# Designing a minibinder against a Rieske domain protein

The site on this Rieske domain-containing protein from Cytophagales poses a problem of mixed chemistry. A binder has to cover nonpolar helical surface while accommodating the charged and hydrogen-bonding groups beside it and on the neighboring strands and loops. The starting design is a helical minibinder of 94 residues.

Target sequence: MDRKQFIKACGISCLGLSTATFSLSGCASVYSVQGSVSDKTISFPKESFFETKKSGEKIARQVVVVNVDNLKFPVAVYDDGNDKYTAVWLKCSHQGNEVSVHGDSLSCSAHGSAYDRSGKVTKGPAKEDLRKFNVRSDETTIFIQLA

Starting binder sequence: SDEDFILLFEILRRAVREGKQVDEKNKKIYYRNMYNFYKEFYKVFKDDPELKEWLERRGKKEILDEILEAIKNADSSEEKIKKLIDLFEKLLNQ

The two are predicted to dock like this:
Amino acid sequence: MDRKQFIKACGISCLGLSTATFSLSGCASVYSVQGSVSDKTISFPKESFFETKKSGEKIARQVVVVNVDNLKFPVAVYDDGNDKYTAVWLKCSHQGNEVSVHGDSLSCSAHGSAYDRSGKVTKGPAKEDLRKFNVRSDETTIFIQLA
Amino acid sequence: SDEDFILLFEILRRAVREGKQVDEKNKKIYYRNMYNFYKEFYKVFKDDPELKEWLERRGKKEILDEILEAIKNADSSEEKIKKLIDLFEKLLNQ
Repeated sequence: MDRKQFIKACGISCLGLSTATFSLSGCASVYSVQGSVSDKTISFPKESFFETKKSGEKIARQVVVVNVDNLKFPVAVYDDGNDKYTAVWLKCSHQGNEVSVHGDSLSCSAHGSAYDRSGKVTKGPAKEDLRKFNVRSDETTIFIQLA
Repeated sequence: SDEDFILLFEILRRAVREGKQVDEKNKKIYYRNMYNFYKEFYKVFKDDPELKEWLERRGKKEILDEILEAIKNADSSEEKIKKLIDLFEKLLNQ
């Protein structure tokens, strides 16, 4: 995002005296959740892709970052629509540094490698795509297959 | 503009205050959120000449450069995020 968008997304509104719920997660374009691990499968709720306002309005997210206790790096999960998802491991293919999520782009700031939301390399020095995982879902839950 | 940077500083002050008061129970997700915030800051401002000039006029070019280099090399670990919080506190206290 650009400077104006950053300040707007992270800024204090004219009514920005809401002290109980100031959260930096609303500043970034990225929402993080804790994933559950069982038998080489990560699970997390489909509801993670929605924010429900007090009015009852649901606002959809395009990406969720899933934190996993037994993985060094998290998994970015993109909503591709029609119950299809793309899960990308946020380990840089160049030198194994952590990859950060910036909307539909992924980047490794250490040496400037970049990837698209499918994990395909778009800018070197990385030469290989990010590792992806198979994803399935049911009515309430998304499952990421580690193996 | 000056208005943009004043708002930016208020955002950064809130980030420092929140980072000093993090709940031990929720630390892991909190440091993930701080990581996301600082990486977005880096992407937006690493090549922003207006911010650099604005801070240079205030004698803060060196601390900005130190912050940007620290973010560039950071991962989401508690150690790295705490260091970034401390660096931003230095920026804001002058």

All structures and effects described here are model predictions, untested by experiment. Mutations are always in the binder, and each step is compared with the baseline, the best design up to that point.

Step 1. F45W/S76R changes Phe45 in helix 2, which rests on target Arg3 and Phe6, and loop residue Ser76, which hydrogen-bonds to target Glu98. Introducing the pair is predicted to lower binding sharply, so the baseline stays. No reliable pose emerges. Tryptophan may be too bulky, or arginine too long to replace serine's close hydrogen bonds.

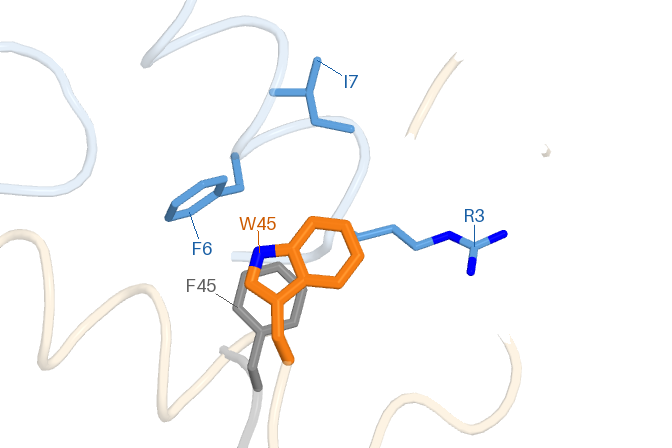
F45W beside target Arg3, Phe6 and Ile7, with the old side chain in gray, the new in orange and target residues in blue. Here and below, any dashes link polar atoms that lie close in one sampled model; only those that persist from model to model count as bonds in the text.

Step 2. K43E/A74M reverses the charge of Lys43, which lies against target His102 from helix 2, and enlarges Ala74, a loop residue without lasting target contact. For this variant we'd expect weaker binding, and it is dropped. Glu43 keeps His102 and hydrogen-bonds to target Ser107, while Met74 stays off the target. Contacts shift elsewhere, and the loss of helix 1 contacts with target Lys4, Phe6 and Ile7 may outweigh the gains.

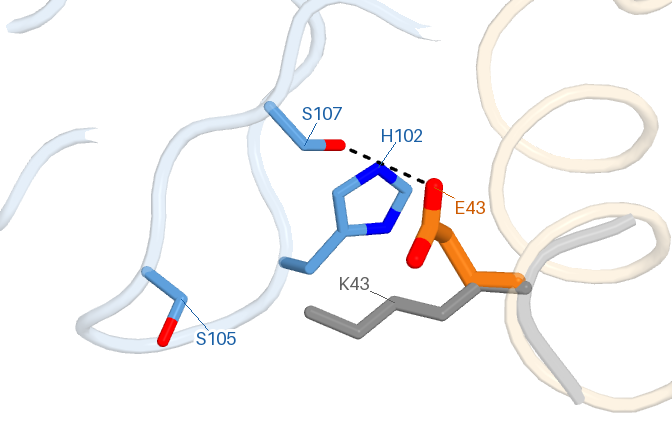
K43E near target His102, Ser105 and Ser107.

Step 3. K28H/M34V alters two helix 2 residues: Lys28 forms a salt bridge with target Asp69, and Met34 touches target Leu24. After these mutations, the binder shows a large predicted loss in affinity, leaving the baseline unchanged. The model cannot place the variant with confidence. Mostly neutral histidine is a poor substitute in a salt bridge, and valine is short and less suited to a helix; either could be responsible.

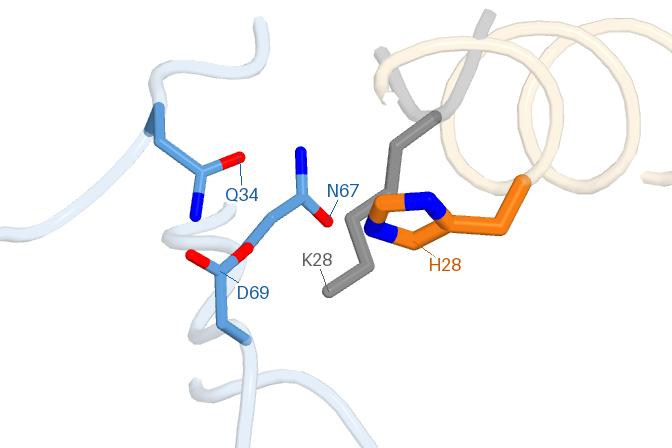
K28H with target Gln34, Asn67 and Asp69.

Step 4. M34F/K43M returns to Met34 on target Leu24 and Lys43 on target His102. With this pair, predicted affinity increases, and both mutations enter the baseline. Phe34 still meets Leu24, and Met43 touches both His102 and target Ser107. A broad ring may cover the leucine better, and methionine offers lysine's reach without its charge, though their contributions cannot be separated.

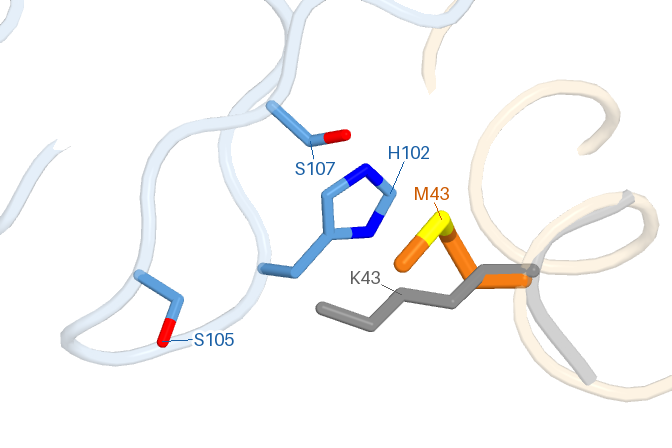
K43M alongside target His102, Ser105 and Ser107.

Step 5. L64F/N73F puts two rings into helix 4, where Leu64 has no persistent target contact and Asn73 only grazes target Ala110. Introducing them is predicted to raise binding, and both are kept. Phe73 settles against Ala110, plausibly a better partner for its methyl group than a polar amide. Phe64 stays off the target, so any contribution from it would probably be indirect.

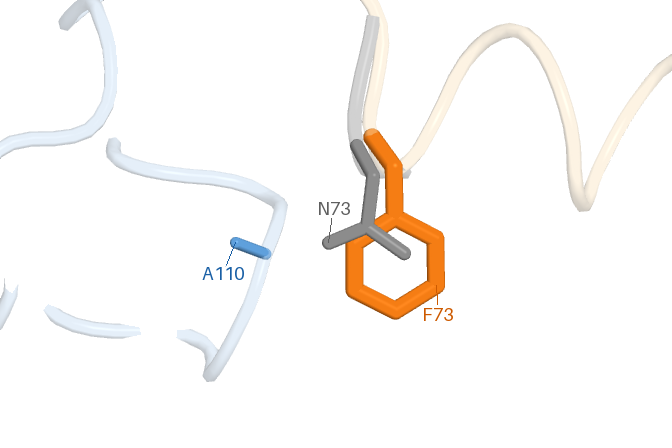
N73F next to target Ala110.

Step 6. I29L/Y35R changes helix 2 at Ile29, which contacts target Val33 and Gln34, and at Tyr35, which lies over target Glu98 and Ser100. We'd expect this variant to bind much more weakly than the baseline, and it is set aside. The pose shifts: Leu29 moves to target Phe22, while Arg35 touches target Pro74 and forms a salt bridge with Glu98. Binder Asp4 loses its salt bridge to target Arg3. The new charge pair apparently does not make up for the disturbed fit.

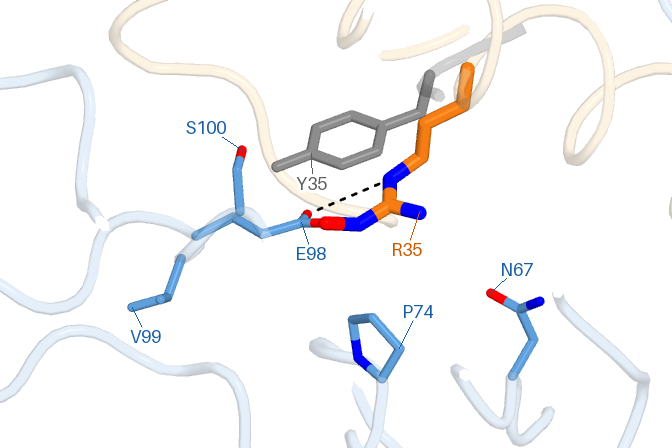
Y35R among target Asn67, Pro74, Glu98, Val99 and Ser100.

Step 7. S1E/S76T replaces the N-terminal Ser1, which just brushes target Arg3, and Ser76, hydrogen-bonded to target Glu98. After the change, modelled affinity falls, so the baseline stands. Glu1 still only skims Arg3. Thr76 loses Glu98, and binder Ile29 and Arg32 lose contacts with target residues 32 to 34. Threonine retains a hydroxyl, but its extra methyl may spoil the local geometry.

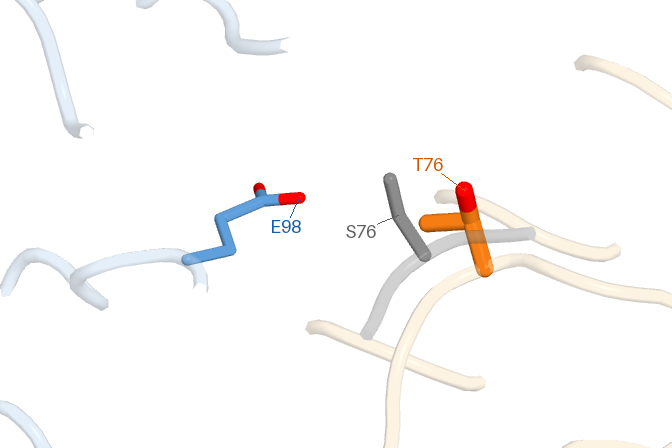
S76T beside target Glu98.

Step 8. D4Y/F5W enlarges two helix 1 residues. Asp4 forms salt bridges with target Arg3 and Lys4 and touches target Ile7, while Phe5 leans on Arg3. With these mutations, affinity is expected to decrease, and neither is kept. Tyr4 touches Arg3 and Ile7 and hydrogen-bonds to the Arg3 backbone, while Trp5 adds no new partner. The missing salt bridges are the likeliest cost.

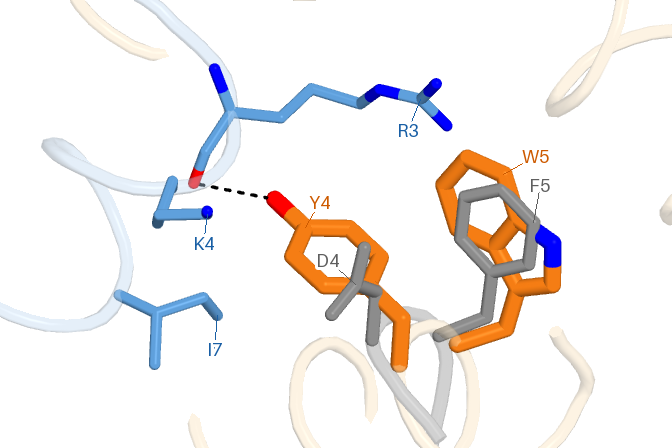
D4Y and F5W with target Arg3, Lys4 and Ile7.

Step 9. D4N/R14W removes two charges from helix 1: Asp4, paired with target Arg3 and Lys4, and Arg14, which touches target Ile12 and Phe22 and hydrogen-bonds to the target's Leu17 backbone. Introducing the pair is predicted to lower binding, and the baseline holds. Asn4 retains only target Ile7. Trp14 switches to target Cys14, Ser23 and Leu24, hydrogen-bonding to the Cys14 backbone. Asparagine is close to aspartate in size, which suggests that charge matters at position 4, although Trp14 may share the blame.

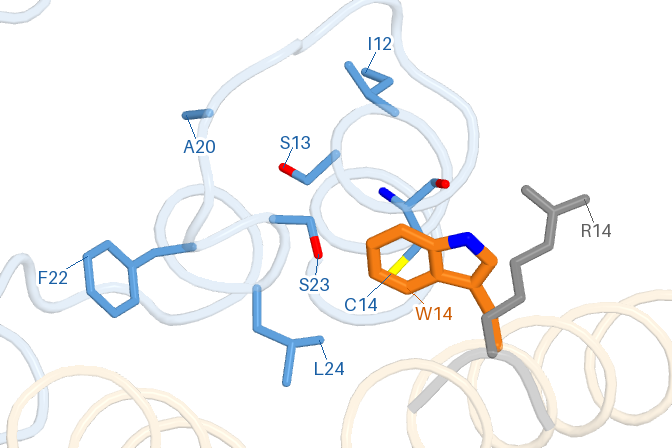
R14W near target Ile12, Cys14, Phe22, Ser23 and Leu24.

Step 10. F34Y/M43L modifies Phe34, on target Leu24, and Met43, on target His102. For this variant we'd expect far weaker binding, so it is discarded. Its placement on the target is uncertain. Tyrosine may bring a hydroxyl into nonpolar surroundings, and branched leucine may lack methionine's reach.

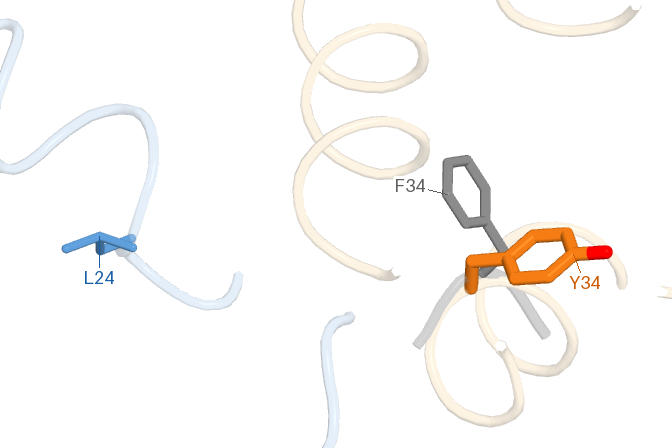
F34Y beside target Leu24.

Step 11. F5M/R32F changes Phe5, against target Arg3, and Arg32 in helix 2. This arginine touches target Ser32 and Pro74, hydrogen-bonds to target Asn67 and forms a salt bridge with target Glu98. After the swap, the binder shows a steep loss in computed affinity, and the baseline remains. No dependable complex is predicted. Phenylalanine can supply neither polar interaction, making position 32 the more likely cause.

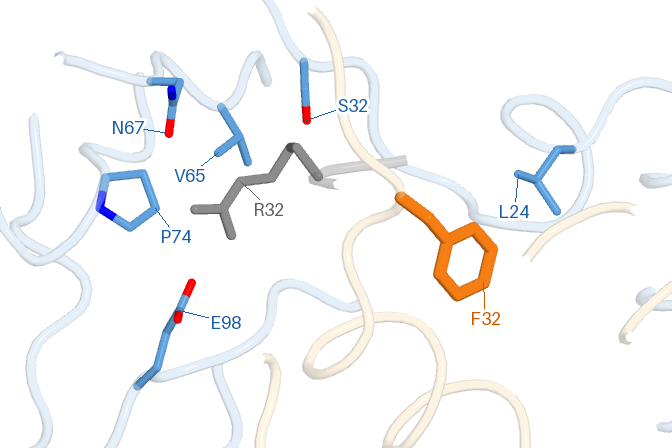
R32F, laid onto the baseline pose, with target Ser32, Asn67, Pro74 and Glu98.

Step 12. Y35W/M43E replaces Tyr35, over target Glu98 and Ser100, and Met43, against target His102. With both in place, predicted affinity drops greatly, and they are not carried forward. The model finds no convincing pose. The larger indole may not fit, and glutamate at position 43 also featured in the loss at step 2, though never alone.

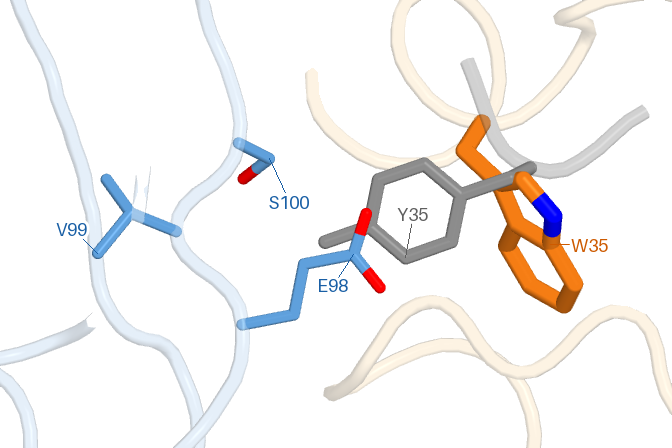
Y35W, overlaid on the baseline pose, near target Glu98, Val99 and Ser100.

Step 13. F37E/I71S changes Phe37 in helix 2, nestled among target Phe6, Leu24 and Cys27, and Ile71 in helix 4, in marginal contact with target Ser109. Introducing these mutations is predicted to lower binding severely, so both are dropped. No trustworthy pose results. Burying a carboxylate in a hydrophobic patch is probably costly, and Ser71 may also weaken the binder's own packing.

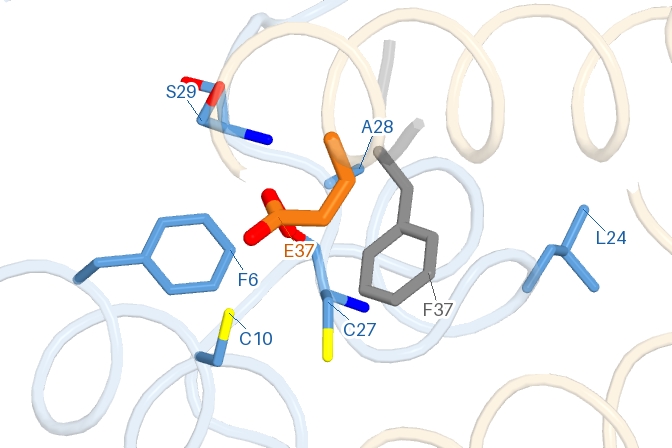
F37E among target Phe6, Cys10, Leu24 and Cys27.

Step 14. D48Y/K72Y replaces loop residue Asp48, salt-bridged to target Arg3, and Lys72 in helix 4, which makes backbone hydrogen bonds with target Ser109 and Ala110. We'd expect much weaker binding from this variant, and the baseline is retained. The binding geometry is unresolved. Tyr48 cannot form the salt bridge, and Tyr72 may crowd the target loop.

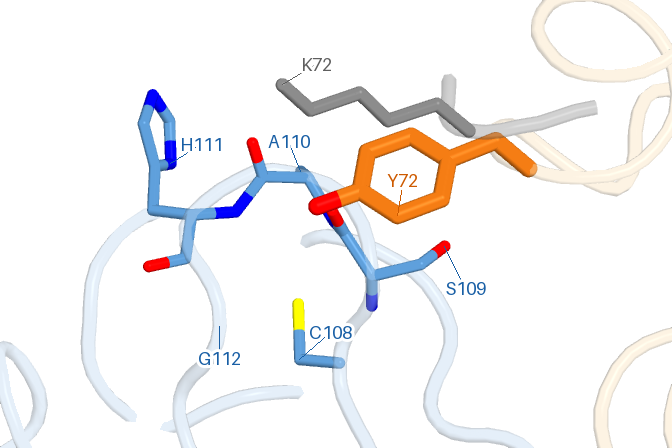
K72Y, placed on the baseline pose, beside target Cys108, Ser109, Ala110 and His111.

Step 15. F9E/E40Q changes Phe9 in helix 1, which has no regular target contact, and Glu40 in helix 2, which touches target Met1, Phe6 and Ala28 and hydrogen-bonds to target His102. After these mutations, the binder shows a predicted gain in affinity and becomes the baseline. Gln40 keeps the same partners, Glu9 stays off the target, and binder Lys72 loses its backbone hydrogen bond to target Ala110. These contacts do not explain the gain, though a neutral amide may be easier to bury than a carboxylate.

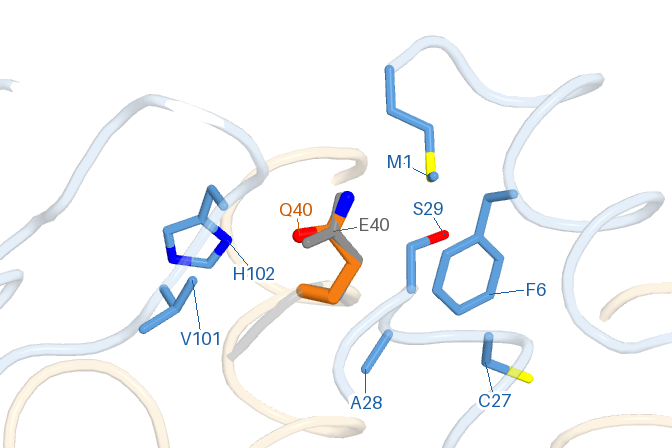
E40Q with target Met1, Phe6, Ala28 and His102.

The best design overall carries F9E/M34F/E40Q/K43M/L64F/N73F. It is predicted to bind far better than the starting design, with a confidently modelled interface.

Final binder sequence: SDEDFILLEEILRRAVREGKQVDEKNKKIYYRNFYNFYKQFYMVFKDDPELKEWLERRGKKEIFDEILEAIKFADSSEEKIKKLIDLFEKLLNQ

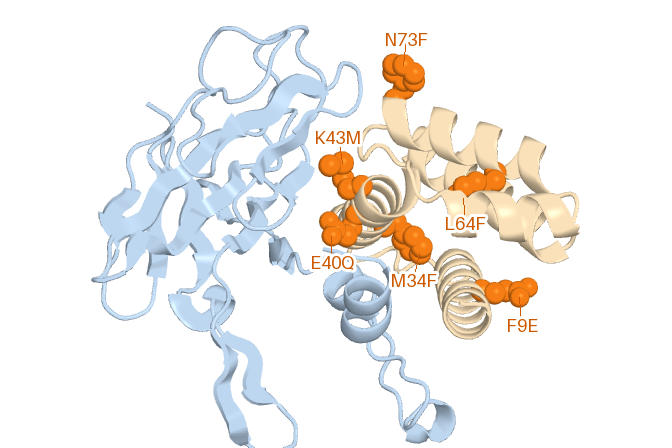
The final complex, with the target in pale blue, the binder in pale orange and side chains that differ from the start as orange spheres.

Because every step changes two residues, preferences at single positions are inferences. The predictions favor a nonpolar center, with binder Phe34, Phe37, Phe41 and Phe45 covering target Phe6, Leu24 and Cys27, and Phe73 resting on target Ala110. Near target His102, they favor the uncharged Gln40 and Met43.

Around that center, the predictions favor complementary charges: binder Asp4 and Asp48 at the target's basic Arg3 and Lys4 patch, Lys28 opposite target Asp69, and Arg32 opposite target Glu98. Binder Tyr35 and a small serine at position 76 complete the contacts with Glu98. They argue against trading these salt bridges for neutral side chains, adding polar groups to the hydrophobic patch, placing an acid at position 43, or enlarging the existing rings to tryptophan.